Substitutions in a minibinder designed against a Halodesulfovibrio CesT family protein

A tryptophan set among hydrophobic helical residues, with charged side chains nearby, marked the binding site on the target, a Tir chaperone (CesT) family protein from Halodesulfovibrio. All structures and effects described here came from computation rather than experiment.

Target sequence: MDNHTIIQGVLKEFGKIIDLESLALNQDGSCKLMFDNELEINFELDQTTDSLFLISPVAVGNEKLFADALQLNLFWGELNGCRFILLGNTNVLALMRRIPVERFDLITLETELEKFLETVSVWKQAFENKLQEEQESASTSDQYMQNFMNRV

Starting sequence of the 73-residue binder: HITQLKALLKLFREFKDTLFGKFTPEQQKELEEVERLLEEAVANEAGLSDEEKKEVTNRAVDTMISHSKSLAQ

This is the structural model for those sequences.
Amino acid sequence: MDNHTIIQGVLKEFGKIIDLESLALNQDGSCKLMFDNELEINFELDQTTDSLFLISPVAVGNEKLFADALQLNLFWGELNGCRFILLGNTNVLALMRRIPVERFDLITLETELEKFLETVSVWKQAFENKLQEEQESASTSDQYMQNFMNRV
Amino acid sequence: HITQLKALLKLFREFKDTLFGKFTPEQQKELEEVERLLEEAVANEAGLSDEEKKEVTNRAVDTMISHSKSLAQ
């Protein structure tokens, strides 16, 4: 019935599965978890929408990268259920996914979290590549793609 | 646990399949071509260099971004 209590119950069960007995929302409805010592996931309960948000940083971006992220939000965010956001007053680009508390149970958490982690991993690598591309020669990139095509 | 390249293929397929009918025939053909390139890259993942993986990743990402821009117009 109470959103905080529902989420705490599910997080307790999930914590047993991943060997984290202390996994719980704090009083502000927040929780942080680190996967593979690399992927940070923040759980944020929003009482105004009765939703748990998954939030993960992706890259320290720039105006060009932010424009690309906004374009991806048009359909990728809505259809995949994720959105690119900026964290506070920073240049840190993040992904955010909404899970309604109404549908929140252990199976849903496990499924949504696995999908979210895969998504975050892909976009972290993709935006790292784009930032490097701004500094590297286009001819090198063309040569590697041609070699790949020739081998298939 | 799946590789980043396999995860990218899953994401690209979701993009393509969900929005396919909203794209022009030319754009649809490009989506199918990029999907094929990703499938081949996944199948030969152990034989790809880091730079080859980067190139196919960039192709898929750039295609998704450019097609998204097209829909905004």
């Amino acid at each position: 019935m109470d959103n905080h209590t529902i989420i705490q119950g599910v997080l307790k069960e999930f914590g047993k599965i991943i060997d984290l007995e202390s996994l719980a929302l704090n009083q502000d409805g927040s929780c942080k978890l680190m996967f593979d010592n690399e992927l940070e996931i923040n759980f944020e309960l929003d009482q105004t929408t009765d939703s748990l948000f998954l939030i993960s940083p992706v890259a320290v971006g720039n105006e060009k990268l932010f424009a690309d992220a906004l374009q991806l939000n048009l359909f990728w965010g809505e259809l995949n259920g994720c959105r690119f956001i900026l964290l506070g007053n920073t240049n840190v680009l993040a992904l955010m996914r909404r899970i309604p508390v109404e549908r929140f149970d252990l199976i849903t958490l496990e499924t949504e979290l696995e999908k979210f982690l895969e998504t975050v991993s892909v976009w972290k690598q993709a935006f790292e590549n784009k930032l490097q591309e701004e500094q590297e020669s286009a001819s090198t990139s063309d040569q590697y793609m041609q070699n790949f095509m020739n081998r298939v | 646990h799946i590789t980043q390249l396999k995860a990218l293929l899953k994401l690209f397929r979701e993009f393509k399949d969900t929005l396919f009918g909203k794209f022009t025939p030319e754009q649809q053909k490009e989506l199918e071509e990029v999907e094929r390139l990703l499938e081949e890259a996944v199948a030969n993942e152990a034989g790809l260099s880091d730079e080859e993986k980067k190139e196919v990743t960039n192709r898929a990402v750039d295609t998704m971004i450019s097609h998204s821009k097209s829909l905004a117009q």

The binder's first helix lay across target Glu118, Val122, Trp76 and Phe75, and its third helix ran past target Trp123, Leu72 and Gln71. Each variant was built on the best design so far and compared with it. Substituted residues always belong to the binder.

H1R replaced a histidine in the N-terminal loop that had no stable contact with the target. The interaction was predicted to gain strength over the starting design. Arg1 formed a salt bridge with target Asp36, probably because its long, charged side chain could reach that carboxylate. H1R was carried forward.

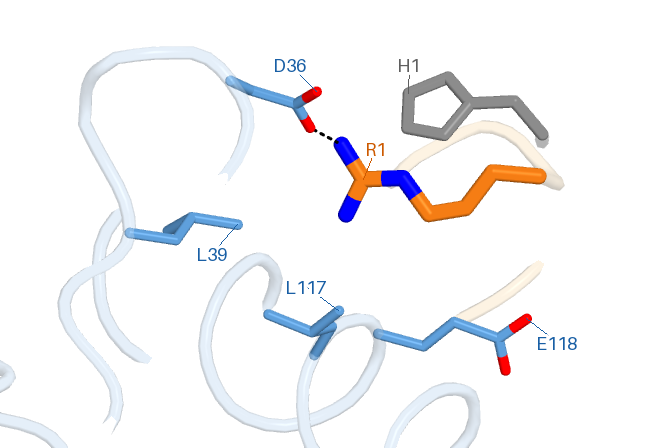
H1R near target Asp36, Leu117 and Glu118, with the old side chain gray, the new one orange and target residues blue. Throughout, dashed lines are the polar contacts of just the one model drawn; the description keeps to bonds found in a majority of the models.

A7H/V61W changed Ala7 in helix 1, which grazed target Glu118 and Val122, and Val61 in helix 3, which rested against target Trp123. The predicted result was much poorer binding, and the pair was discarded. The complex could not be placed reliably, so no new contacts could be assigned. Either larger side chain may have crowded the interface.

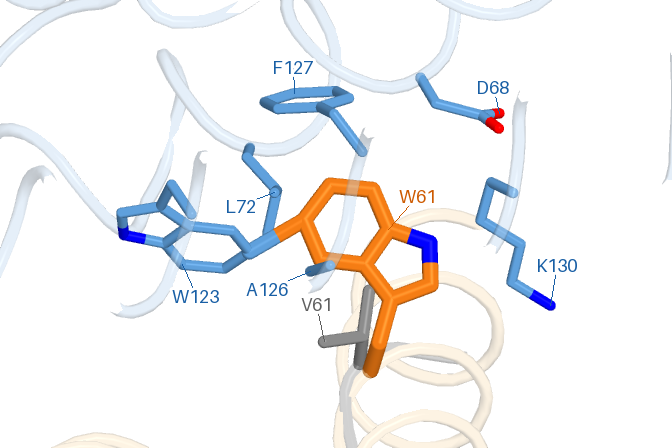
V61W near target Leu72, Trp123, Ala126 and Phe127.

R1Q/Q4W altered the arginine paired with target Asp36 and helix 1 residue Gln4, which hydrogen-bonded to the side chain and backbone of target Ser121 and touched Gln125. Modelled engagement of the target waned sharply. Gln1 found no lasting partner, and Trp4 kept only the Gln125 contact. The loss of polar interactions at both positions was the likely cause, and neither substitution was kept.

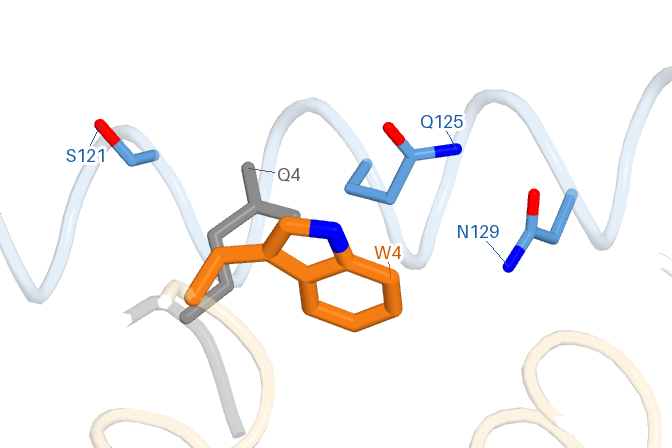
Q4W near target Ser121, Gln125 and Asn129.

S68T added a methyl group to a helix 3 serine in light contact with target Gln71 and Phe75. It probably made no difference to predicted binding and was not adopted. Thr68 lay against target Gln71 and Leu74, while binder Gln4 lost its packing against target Ser121.

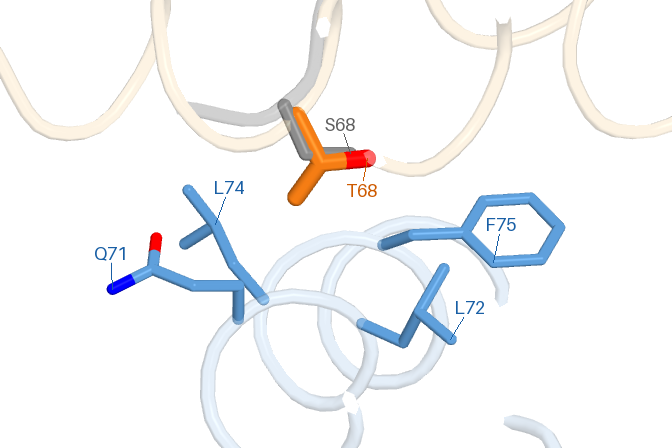
S68T near target Gln71, Leu74 and Phe75.

Q4R/L11I changed two helix 1 residues, the glutamine bonded to target Ser121 and a leucine touching target Trp76 and Val122. The computed interaction was stronger than that of the best design so far. Arg4 preserved the Ser121 hydrogen bonds, added one to target Gln125 and lay along Val122, while Ile11 extended its contacts to target Thr119. Arginine's aliphatic stem and polar tip plausibly suited this mixed surface, although either substitution could have supplied the gain. Both were carried forward.

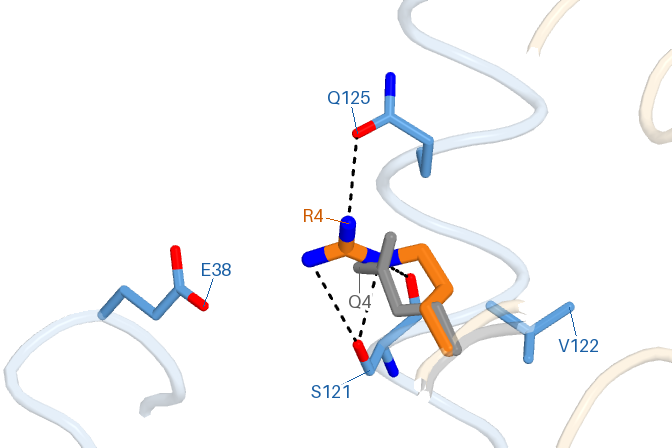
Q4R near target Glu38, Ser121, Val122 and Gln125.

A7P/K69R replaced Ala7, now against target Glu118, and Lys69 in helix 3, against target Gln71. The prediction was poorer binding, and the pair was set aside. Arg69 gained a salt bridge with target Asp68 and a backbone hydrogen bond with Gln71, and Pro7 reached target Val122. However, target Glu118 lost its contact with binder Ile2 and its salt bridge with binder Lys10. Proline, which lacks a backbone amide hydrogen, may have distorted helix 1.

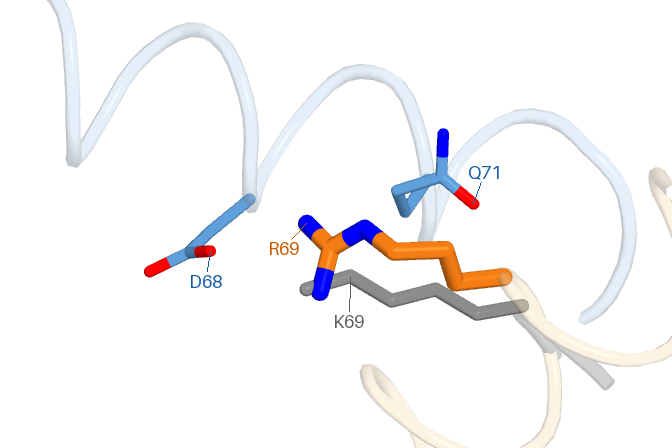
K69R near target Asp68 and Gln71.

A72E placed an acid near the end of helix 3, where the alanine brushed target Leu74 and Phe75. Predicted engagement persisted essentially unchanged, so the alanine stayed. Glu72 hydrogen-bonded to target Gln71 and touched Leu74, but a bond at the rim may have gained little over one to water.

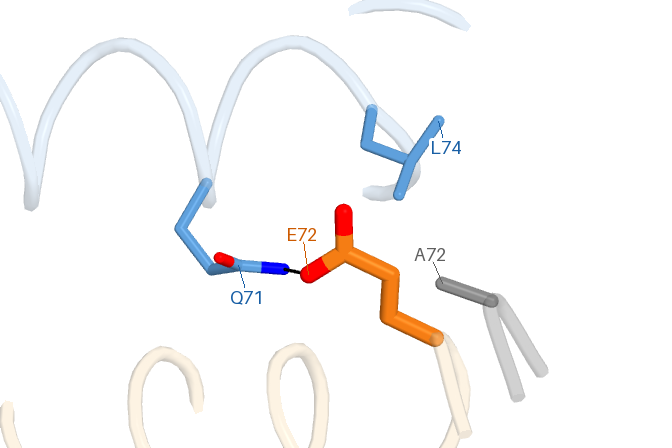
A72E near target Gln71 and Leu74.

E55Q/T63V changed two helix 3 residues without persistent target contacts. The pair was expected to have little effect on binding and was not retained. Neither new side chain engaged the target, which probably explained the result, although binder Arg1 picked up a contact with target Glu118.

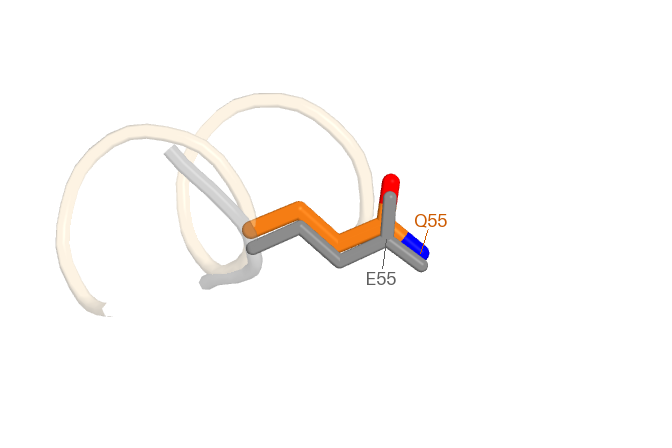
E55Q, with no target residue close enough to be drawn.

I65M/L71W enlarged two helix 3 residues, Ile65 against target Asp68 and Leu72, and Leu71 against target Phe75. The modelled interaction lost strength, and both were dropped. Met65 additionally reached target Phe127 and Lys130, and Trp71 added target Leu74. Binder Phe15 and Thr18 came onto Phe75, but binder Leu19 left both Phe75 and target Leu79, and Arg4 lost its bond to target Gln125. The added bulk may have shifted helix 1.

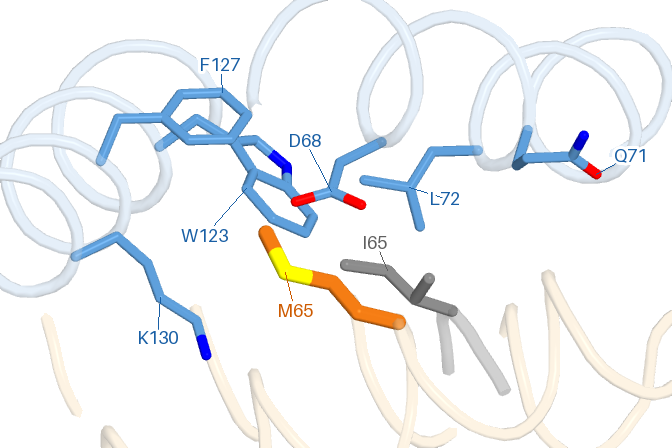
I65M near target Asp68, Leu72, Phe127 and Lys130.

A7I/I11M changed the alanine beside target Glu118 and the isoleucine against target Trp76, Thr119 and Val122. Binding was predicted to be poorer, and the pair was not kept. Met11 retained the same partners, Ile7 added Val122, and binder Lys69 gained a backbone hydrogen bond with target Gln71. The Lys10 salt bridge to Glu118 disappeared again, and Arg4 loosened against target Ser121 and Gln125, suggesting crowding along helix 1.

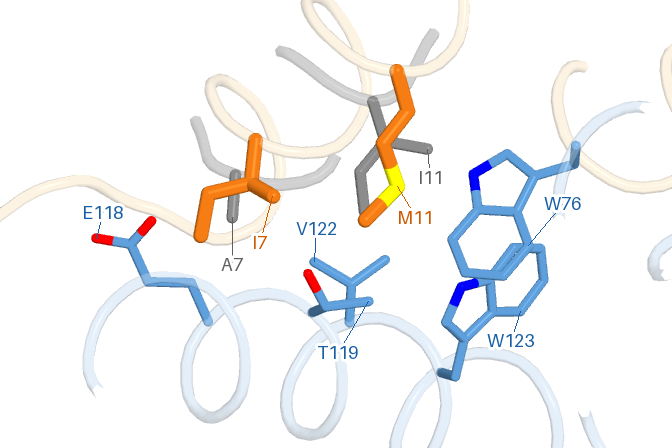
A7I/I11M near target Trp76, Glu118, Thr119 and Val122.

A7L/K54Q replaced the same alanine and Lys54, a helix 3 residue touching target Asn129. Computed engagement fell steeply, and the variant was abandoned. Gln54 still touched Asn129 and Leu7 reached target Val122, but the Lys10 salt bridge broke, Arg4 lost its packing against target Ser121, and binder Met64 left target Trp123. Binder Asp62 also came close to target Glu133, a like charge. Both bulk at position 7 and the lost positive charge could have contributed.

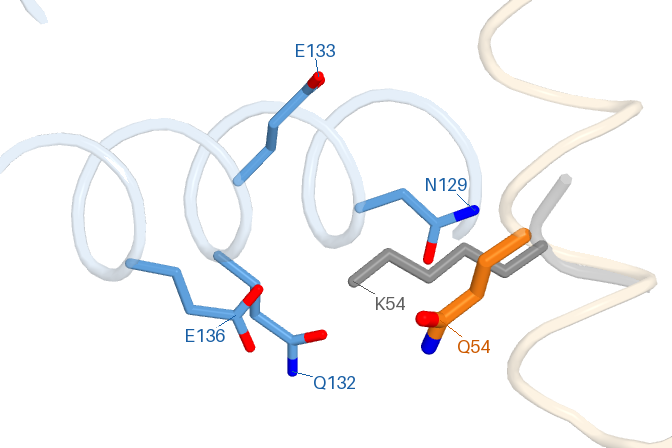
K54Q near target Asn129, Glu133 and Glu136.

K54I changed the lysine beside target Asn129 on its own. It probably left predicted binding as it was, and was not adopted. Ile54 kept the Asn129 contact. The charge therefore seemed dispensable, which cast more suspicion on Leu7 in the preceding variant, although glutamine was never tested alone.

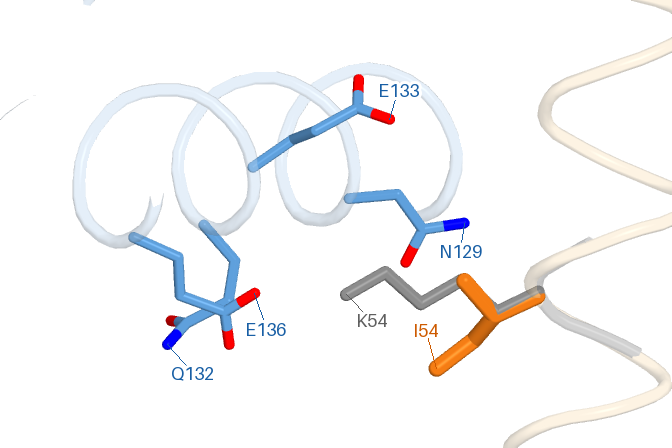
K54I near target Asn129, Glu133 and Glu136.

I2F/L71Q replaced loop residue Ile2, against target Glu118, and Leu71, against target Phe75. The interaction was predicted to weaken, so neither was kept. Phe2 made no consistent contact, whereas binder Gln71 still touched Phe75, now joined by binder Thr18. Leu19 lost target Leu79, and Arg4 its bond to target Gln125. The lost loop contact or a polar group beside the aromatic ring could each have been responsible.

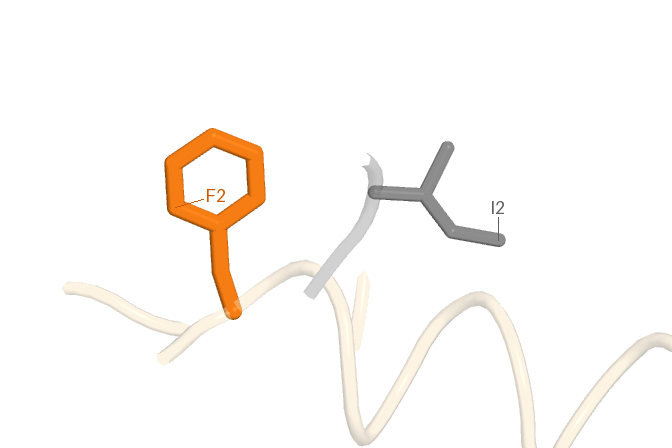
I2F, with the old binder laid onto the new pose and no target residue close enough to be drawn.

I65Y put an aromatic ring in place of the isoleucine against target Asp68 and Leu72. The computed outcome was far poorer binding, and Ile65 was retained. Tyr65 had the same partners, and binder Arg1 even gained target Leu117, so the contacts did not explain the drop. The rigid, hydroxyl-bearing ring may have fitted this space badly.

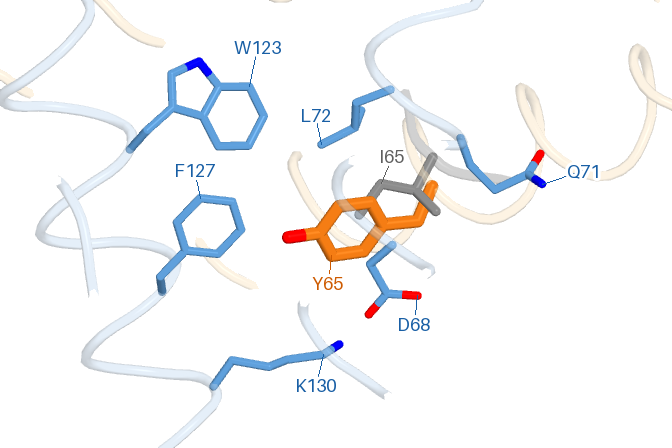
I65Y near target Asp68, Leu72, Trp123 and Phe127.

L71I moved the branch point of the binder leucine that touched target Phe75. Modelled engagement held steady, and the leucine stayed. Ile71 contacted target Leu74 instead, and binder Leu19 lost target Leu79. One hydrophobic partner apparently served about as well as the other.

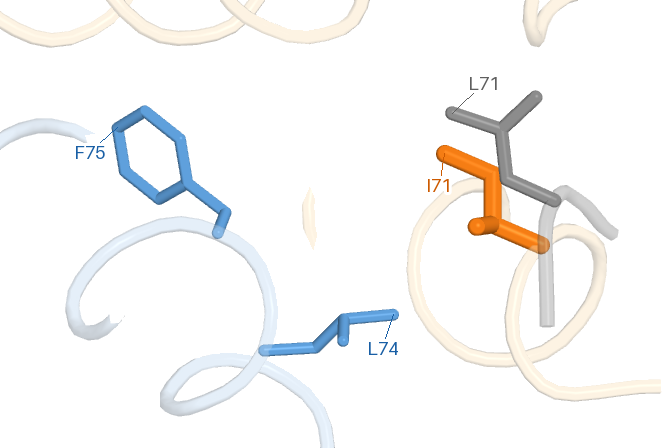
L71I near target Leu74 and Phe75.

K10R/K69A changed the helix 1 lysine paired with target Glu118 and the helix 3 lysine against target Gln71. The pair was predicted to improve binding and was carried forward. Arg10 kept the salt bridge, hydrogen-bonded to target Thr119 and lay against target Lys115, while Ala69 still touched Gln71. The guanidinium group's ability to serve several partners offered a likely explanation, but neither substitution was isolated.

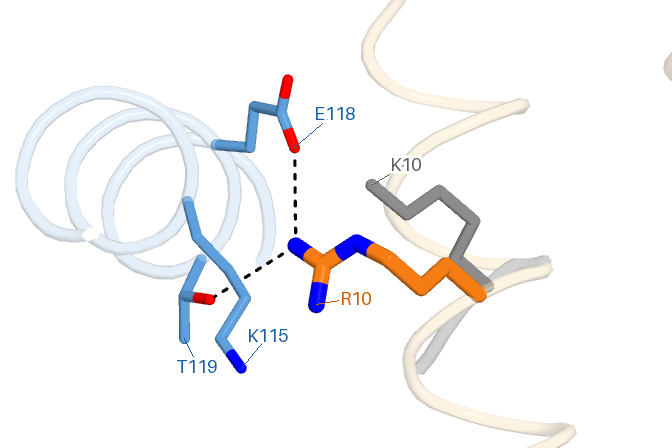
K10R near target Lys115, Glu118 and Thr119.

L19F enlarged a helix 1 leucine in contact with target Phe75. The computed interaction kept about the strength of the best design so far, and the substitution was not adopted. Phe19 touched both Phe75 and target Leu79, so this patch seemed to accept a ring without rewarding it.

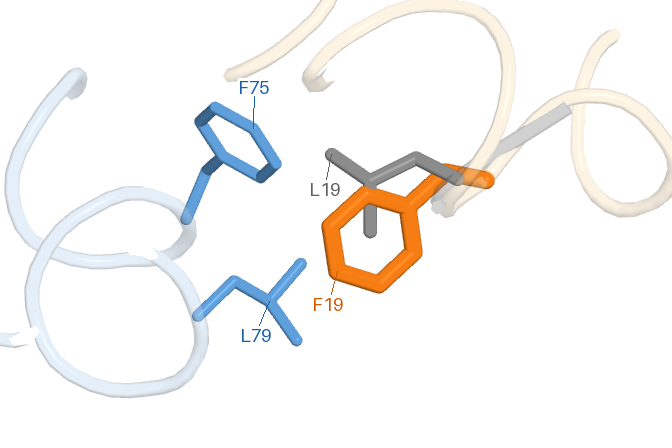
L19F near target Phe75 and Leu79.

A7V/R10L replaced the alanine beside target Glu118 and the arginine that engaged target Lys115, Glu118 and Thr119. Predicted binding was markedly poorer, and the pair was discarded. Val7 reached target Val122, but Leu10 had no stable partner. Binder Ile11 lost Thr119, and Arg4 its bond to the target Ser121 backbone. Leucine could not replace arginine's polar interactions, and valine may have added crowding.

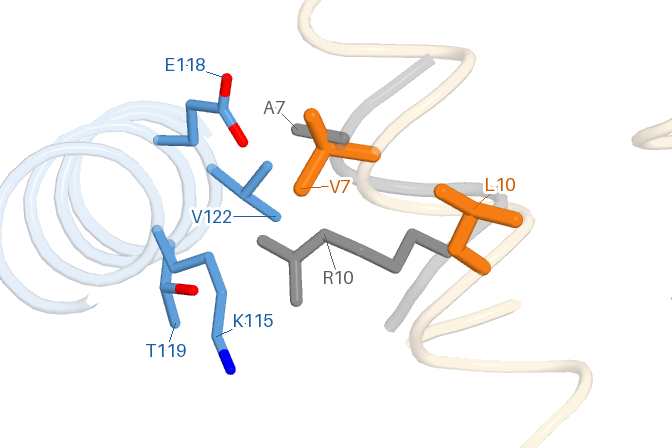
A7V/R10L near target Lys115, Glu118, Thr119 and Val122.

R4H/L71Y changed Arg4, which spanned target Ser121, Val122 and Gln125, and Leu71, which by then had no regular contact. Engagement was predicted to wane greatly, and neither was kept. His4 retained a hydrogen bond to Ser121 and touched Gln125, but lost the backbone bond and Val122. Tyr71 met target Leu74 and Phe75. Histidine's shorter reach was a plausible cause, though the tyrosine could not be excluded.

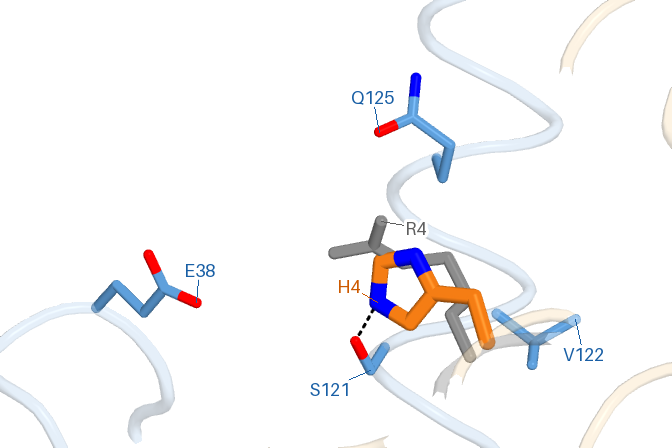
R4H near target Glu38, Ser121, Val122 and Gln125.

The best design overall carried H1R/Q4R/K10R/L11I/K69A. It was predicted to bind far better than the starting design, with a confidently modelled interface.

Final binder sequence: RITRLKALLRIFREFKDTLFGKFTPEQQKELEEVERLLEEAVANEAGLSDEEKKEVTNRAVDTMISHSASLAQ

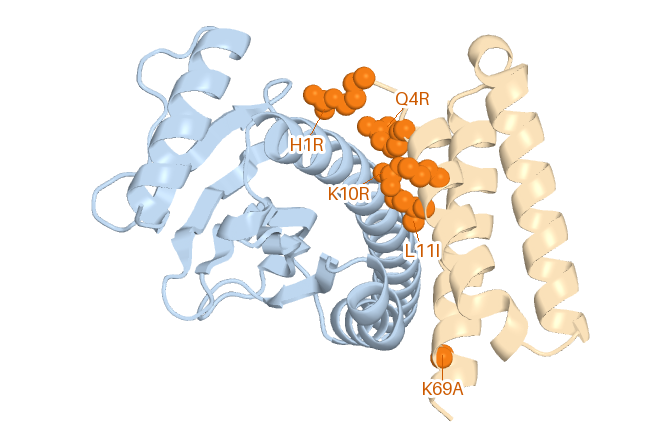
The whole final complex, with the target pale blue, the binder pale orange and side chains differing from the start as orange spheres.

The predictions favored arginine at binder position 1 for target Asp36, at 4 for target Ser121 and Gln125, and at 10 for target Glu118 and Thr119, although only the first was tested alone. Aliphatic side chains carried the hydrophobic interface, with binder Leu8 and Ile11 on target Val122, Leu19 on Phe75, Val61 and Met64 on Trp123, and Ile65 on Leu72. Along helix 3, binder Asn58 hydrogen-bonded to target Asn129 and Glu133, and binder Asp62 paired with target Lys130. Positions 19, 54, 55, 63, 68 and 72 tolerated change without predicted gain.

The predictions argued against tyrosine at position 65 and against removing the polar interactions at 1, 4 and 10. They also favored keeping position 7 small, since every replacement of the alanine accompanied a predicted loss, though always alongside another substitution. The same caveat applied to aromatic rings at positions 2, 4, 61 and 71.